Mutating a minibinder against a 2Fe-2S ferredoxin-type protein

The target was a 2Fe-2S ferredoxin-type domain-containing protein from Pseudomonadota.

Target sequence: MPQICFRQKDGSRQTVEAKTGQTLMQEALHHGIVGIIGECGGSCMCATCHIYLEDPERFGLGSISEMEETMLELEGEDVTPDSRLACQIEITPELEGLTVTVADPTQDT

Starting binder sequence: GPEYDLSLRLKKAVHREMKRFMLENPGFERGISDEFMTERVYNLIKRLQGEERVSEKKMRMSARRYGKIHAEEFRRYVAIVKANQ

Co-folded model of the target and the binder:
């Protein structure tokens, strides 16, 4: 089970042992990570599971689907090249040591 | 790219209407096809374009692109709703 670190923008951190085969959003919700909501249940119709990847190329996470990119453009706030939707990231052993920063959950205004 | 590209305003307006449709109709599980969603997006572009005056060719190309995306999103959403029943 890879260890994944969820960082808040205030600098606080929570490292979890994530179950392979689940999505990053599912594991965040299971471990009570503040600021990841998943309003659409992971259908990619919302951006309430928006996170920023640290060093995505190291973990093979440098590219995203057209669907995810479109939803980040249309729904996301403060989107950067490191932005991802956690519901679209499957937990694999290659994600050991990944750090993600939770986007602010109050950004929908 | 530019050949599919609507203004951000128009893209967001169409998206808002598509998202409303999808969230309000979780039991609409049959007949959701790329073609159905393409026609729905096309009609929304036509209604919402205003001063942008999107060409017919661009309307069709954009509608096909976003219609396919929305069709897949909706299929996923319906599946999630059903799994939670």
């Amino acid at each position: 089970m890879p260890q994944i670190c969820f960082r808040q923008k205030d600098g606080s951190r929570q490292t979890v042992e994530a179950k392979t085969g689940q999505t990053l959003m599912q594991e965040a919700l299971h471990h009570g990570i503040v600021g990841i909501i998943g309003e659409c249940g992971g259908s990619c119709m919302c951006a309430t599971c928006h996170i920023y990847l640290e060093d995505p190329e190291r973990f093979g996470l440098g590219s995203i689907s057209e669907m995810e990119e479109t939803m980040l453009e249309l729904e996301g706030e403060d989107v950067t090249p490191d932005s991802r939707l956690a519901c679209q990231i499957e937990i694999t052993p290659e994600l050991e040591g990944l750090t993600v920063t939770v986007a602010d959950p109050t950004q929908d205004t | 790219g530019p050949e599919y590209d609507l203004s951000l305003r128009l893209k967001k307006a169409v998206h808002r209407e598509m998202k409303r449709f999808m969230l309000e109709n979780p039991g609409f599980e049959r007949g959701i096809s790329d073609e159905f969603m393409t026609e729905r997006v096309y009609n929304l572009i036509k209604r919402l374009q205003g001063e942008e005056r999107v060409s017919e060719k661009k309307m069709r190309m954009s509608a096909r692109r976003y219609g396919k995306i929305h069709a897949e999103e909706f299929r996923r959403y319906v599946a999630i709703v059903k799994a939670n029943q």

All structures, and every verdict on whether a change helped, hurt or left binding alone, were computed rather than measured.

R65K + R76W gave a predicted loss. K65 kept the salt bridge to target E66 but not arginine's packing against it. W76 still touched target S43 and M67 but gave up the hydrogen bond to Q88, and binder L23 came away from target M45. This mutant could not separate the two changes.

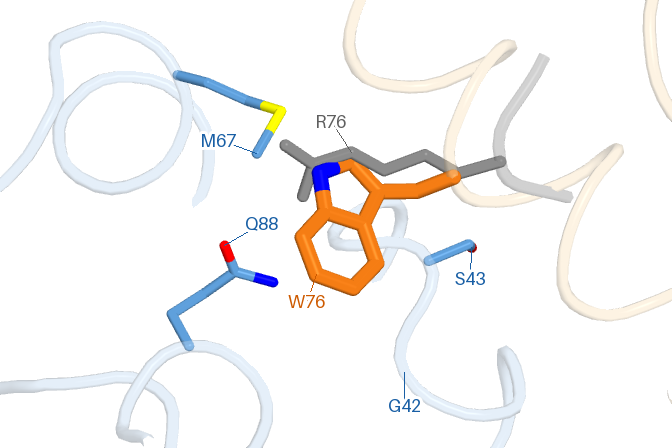
R76W near target G42, S43, M67 and Q88, with the old side chain gray, the new one orange and target residues blue. Throughout, dashed lines are the polar contacts of just the one model drawn; only those that persist from model to model count as bonds in the text.

R76L left predicted binding about level, so the parent sequence stayed. Leucine retained the contact with target S43 while dropping those with M67 and Q88, which suggested that arginine's hydrogen bond was dispensable.

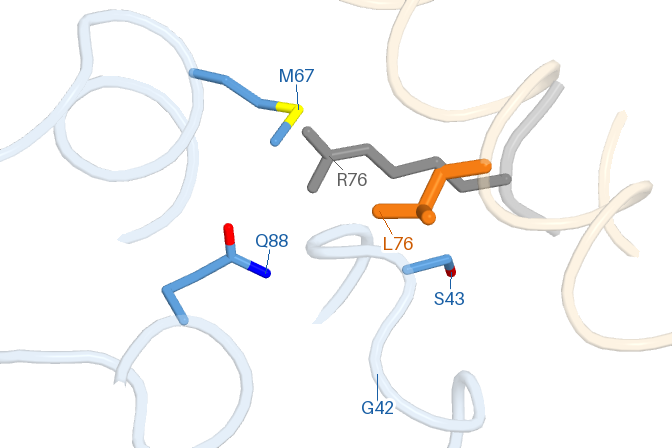
R76L with target G42, S43, M67 and Q88.

E73T in the binder produced a predicted gain and entered the parent sequence. Both side chains reached from helix 3 to target C44, M45 and M67. Since the partners were unchanged, the benefit probably came from taking a negative charge out of a largely nonpolar, sulfur-rich patch.

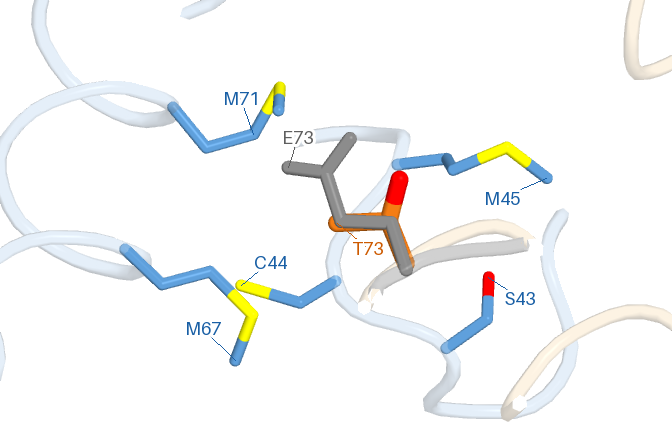
Binder E73T beside target C44, M45, M67 and M71.

On its own, R76W was a predicted loss. Of arginine's partners, tryptophan kept only target S43. Nearby, binder T73 lost target M45, binder H70 and T73 picked up target M71, and binder Y77 reached target S43. Leucine had shed the same arginine contacts harmlessly, so the ring's bulk was the likelier problem.

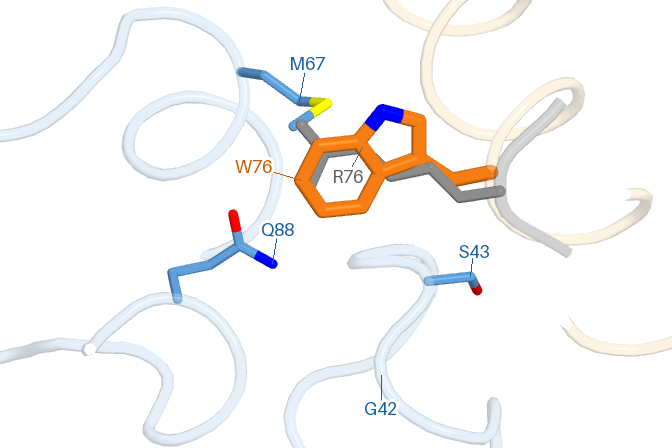
R76W with target G42, S43, M67 and Q88.

A large predicted loss followed K19I + I69H. In the parent sequence, K19 on helix 1 formed a salt bridge with target E75, and I69 on helix 3 rested against target T70. The mutant could not be placed reliably on the target. Removing the charge, making a hydrophobic contact more polar, or both may have been responsible.

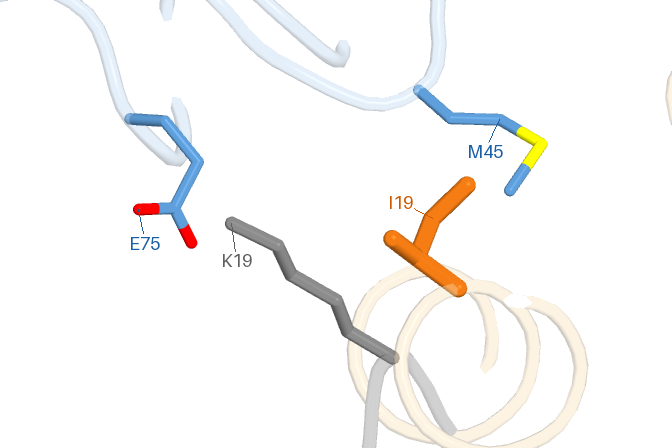
K19I near target M45 and E75.

K19R + Y77L came out as a predicted loss. R19 preserved the salt bridge to target E75 and also reached M45, while L77 kept target M45 and added S43. Binder H70 gained target M71, and binder I80 lost target G41. These contacts offered no clear explanation.

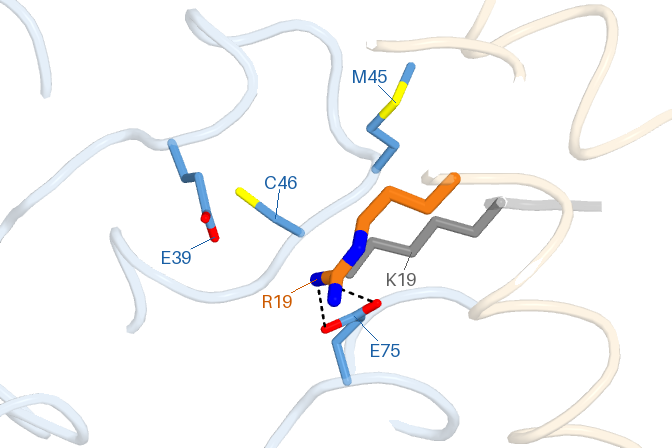
K19R among target E39, M45, C46 and E75.

For R65N + I80Q, the predicted loss was large. The short, neutral N65 made only a hydrogen bond to target E66, where arginine had supplied packing and a salt bridge. Binder I80 had covered target G41, G42 and S43, but the polar Q80 met only G41. Either change could have contributed.

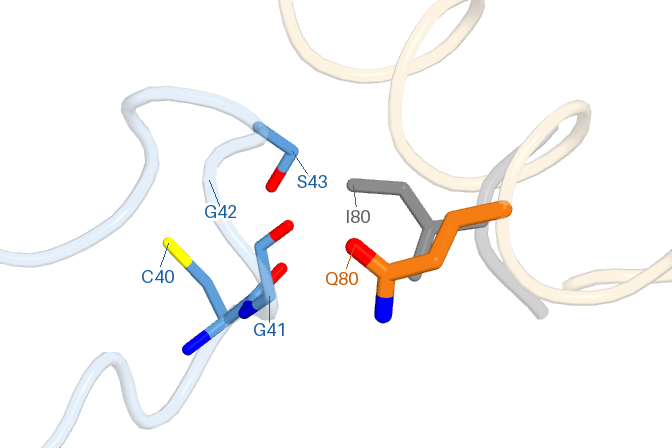
I80Q beside target C40, G41, G42 and S43.

H15I caused a large predicted loss. From helix 1, histidine had nestled against target M71, L74 and E75 and hydrogen-bonded to E75. With isoleucine, no trustworthy binding mode emerged. A branched aliphatic side chain offers neither a flat ring nor a hydrogen bond donor, and either may have mattered.

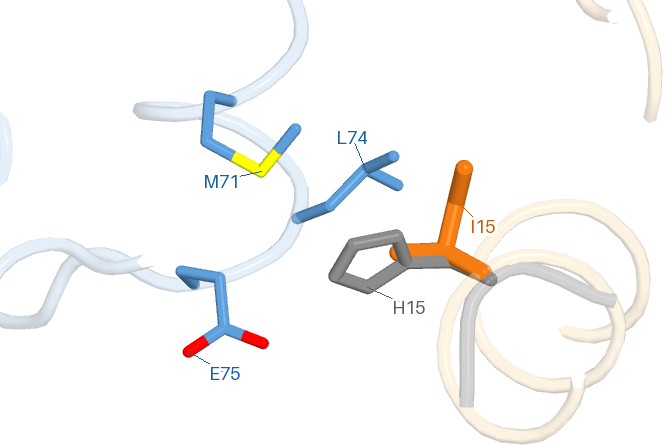
H15I overlaid on the parent sequence's pose, with target M71, L74 and E75.

K12M registered a predicted loss. Lysine on helix 1 had leaned on target L74, whereas methionine only grazed it, although binder H70 gained target M71. Extra hydrophobicity apparently did not mean a better fit.

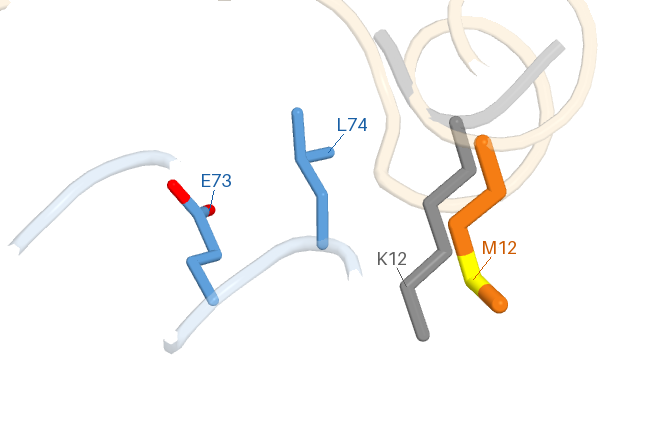
K12M next to target E73 and L74.

D5E made no appreciable predicted difference and was not kept. The binder's loop aspartate had no consistent partner, and the longer glutamate brought its negative charge near target E73, seemingly at little cost. Binder H70 again met target M71.

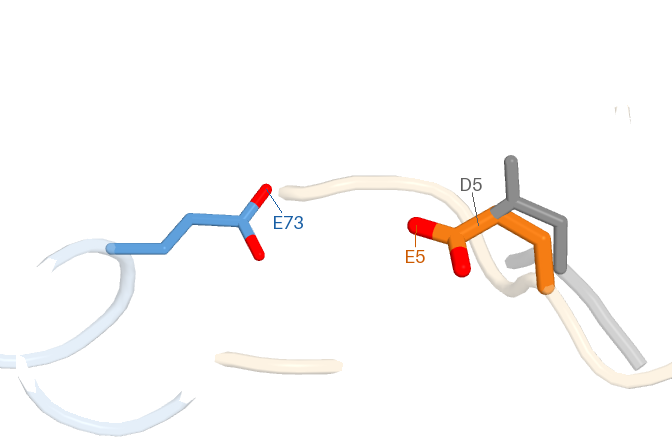
D5E near target E73.

K11F + K12I led to a large predicted loss. Binder K11 had formed a salt bridge with target E73, and K12 had contacted target L74. The mutant's placement was too uncertain to interpret, but removing two positive charges beside an acidic target helix was a plausible cause.

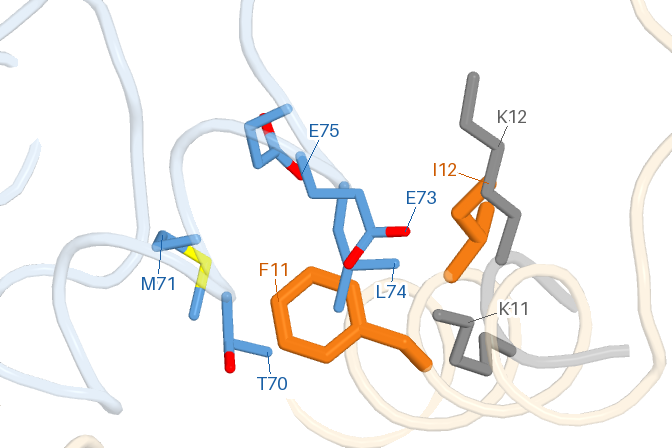
K11F + K12I superimposed on the parent sequence's pose, with target T70, M71, E73, L74 and E75.

L8Y was neutral in the predictions and was left out. Leucine on helix 1 had sat against target E73, which tyrosine hardly reached. New contacts may have compensated: binder K12 hydrogen-bonded to the backbone of target L74, and binder H70 and T73 touched target M71.

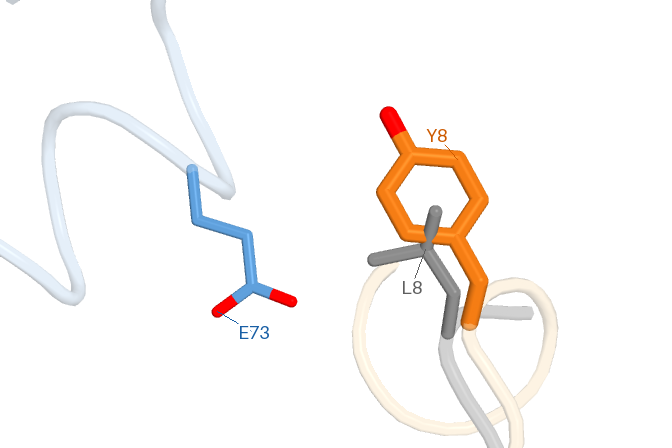
L8Y beside target E73.

With K68R came a predicted gain, and it joined E73T in the parent sequence. The helix 3 lysine had made no lasting contact, but arginine formed a salt bridge with target E66, already a partner of binder R65. Its longer reach and broad charged group probably helped. Binder H70 also settled against target M71.

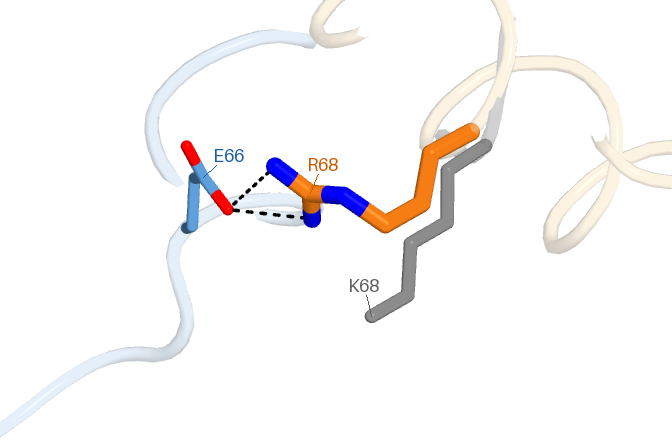
K68R with target E66.

Predicted binding held steady with I80V, which was not adopted at this point. One carbon smaller, valine kept target G41 and let go of G42 and S43, so full coverage of that loop seemed unnecessary.

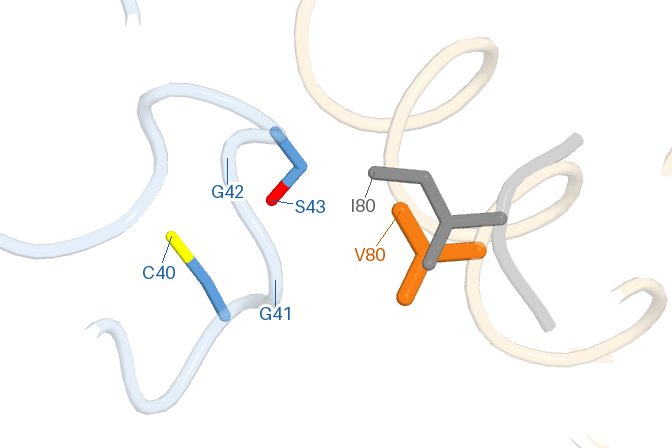
I80V near target C40, G41, G42 and S43.

I69L resulted in a predicted loss. Isoleucine had fitted against target E66, M67 and T70. Leucine missed E66, and binder H70 parted from target M71. As the two residues are isomers, shape was the likely difference.

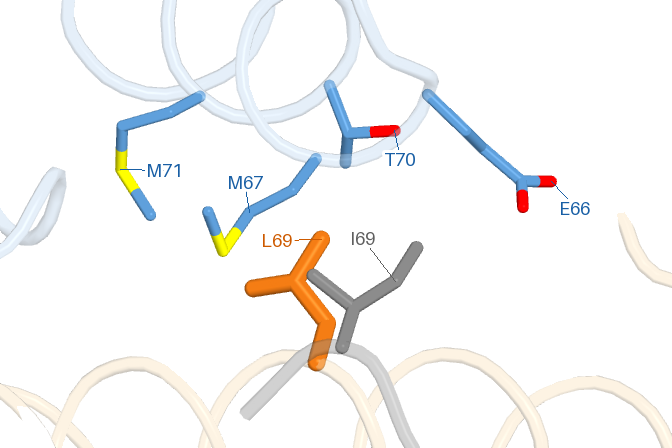
I69L among target E66, M67, T70 and M71.

Y77L brought neither a predicted gain nor a loss, and the parent sequence kept its tyrosine. Leucine lost target S43 but held M45, suggesting that a nonpolar contact with the methionine sufficed. This cast suspicion on K19R in the earlier pair, though the parent sequence had since changed.

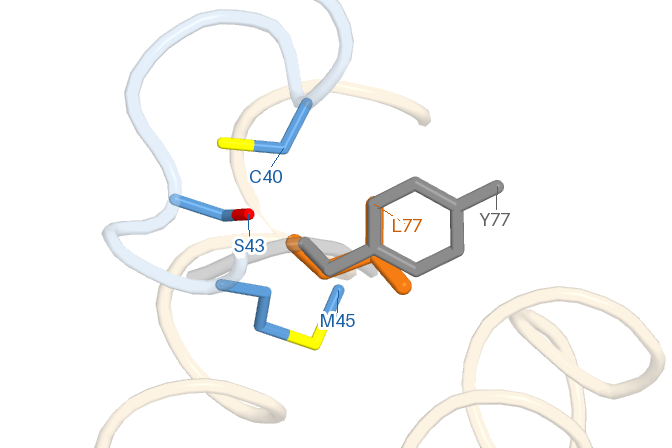
Y77L beside target C40, S43 and M45.

H15W was a predicted tie and was not carried forward. Tryptophan kept all of histidine's contacts, including the hydrogen bond to target E75, and added M45. Binder K19 gained a hydrogen bond to the target M45 backbone, while binder K19, R65 and H70 lost packing against target E75, E66 and M71, respectively. Set against H15I, this suggested that the site suited a ring able to donate a hydrogen bond.

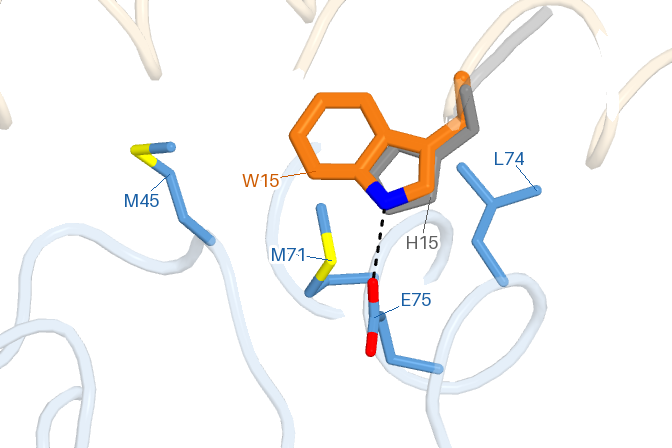
H15W with target M45, M71, L74 and E75.

H70Y + I80V delivered a predicted gain, and both changes were kept. Y70 on helix 3 lay against target M71 as histidine had, V80 touched only target G41, and binder R68 lost its salt bridge to target E66. Because I80V alone had been neutral, H70Y was the probable source, perhaps because a larger, less polar ring suits methionine.

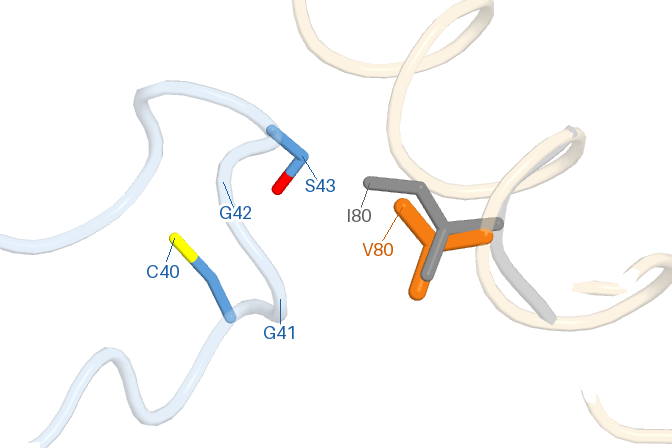
I80V alongside target C40, G41, G42 and S43.

The best design overall carried E73T + K68R + H70Y + I80V, with a confidently modelled interface and a large predicted gain over the start.

Final binder sequence: GPEYDLSLRLKKAVHREMKRFMLENPGFERGISDEFMTERVYNLIKRLQGEERVSEKKMRMSARRYGRIYAETFRRYVAVVKANQ

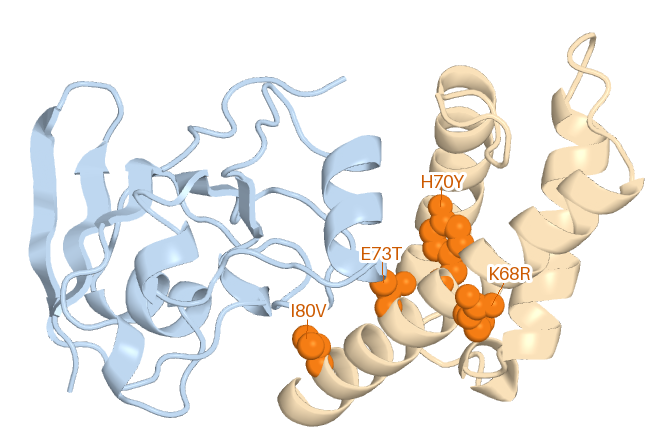
The whole final complex, with the target pale blue, the binder pale orange and side chains that differ from the start as orange spheres.

Against this target, the predictions favored positive charges facing its glutamates: binder K11 at target E73, K19 at target E75 and R65 at target E66. Arginine also beat lysine at binder position 68, although its salt bridge did not persist. At binder position 15 they favored a hydrogen-bonding ring, histidine or tryptophan. Around target M45, M67 and M71, they favored uncharged binder residues that fitted closely: isoleucine at 69, probably tyrosine at 70, threonine at 73 and tyrosine or leucine at 77, with the untested M22 and L23 also covering target M45. Binder positions 76 and 80 tolerated smaller aliphatic side chains.

The binder changes they disfavored were isoleucine at 15, methionine at 12, leucine at 69 and tryptophan at 76. Every mutant that removed the charge at 11, 19 or 65 also showed a large predicted loss, though each carried a second change that may have shared the blame.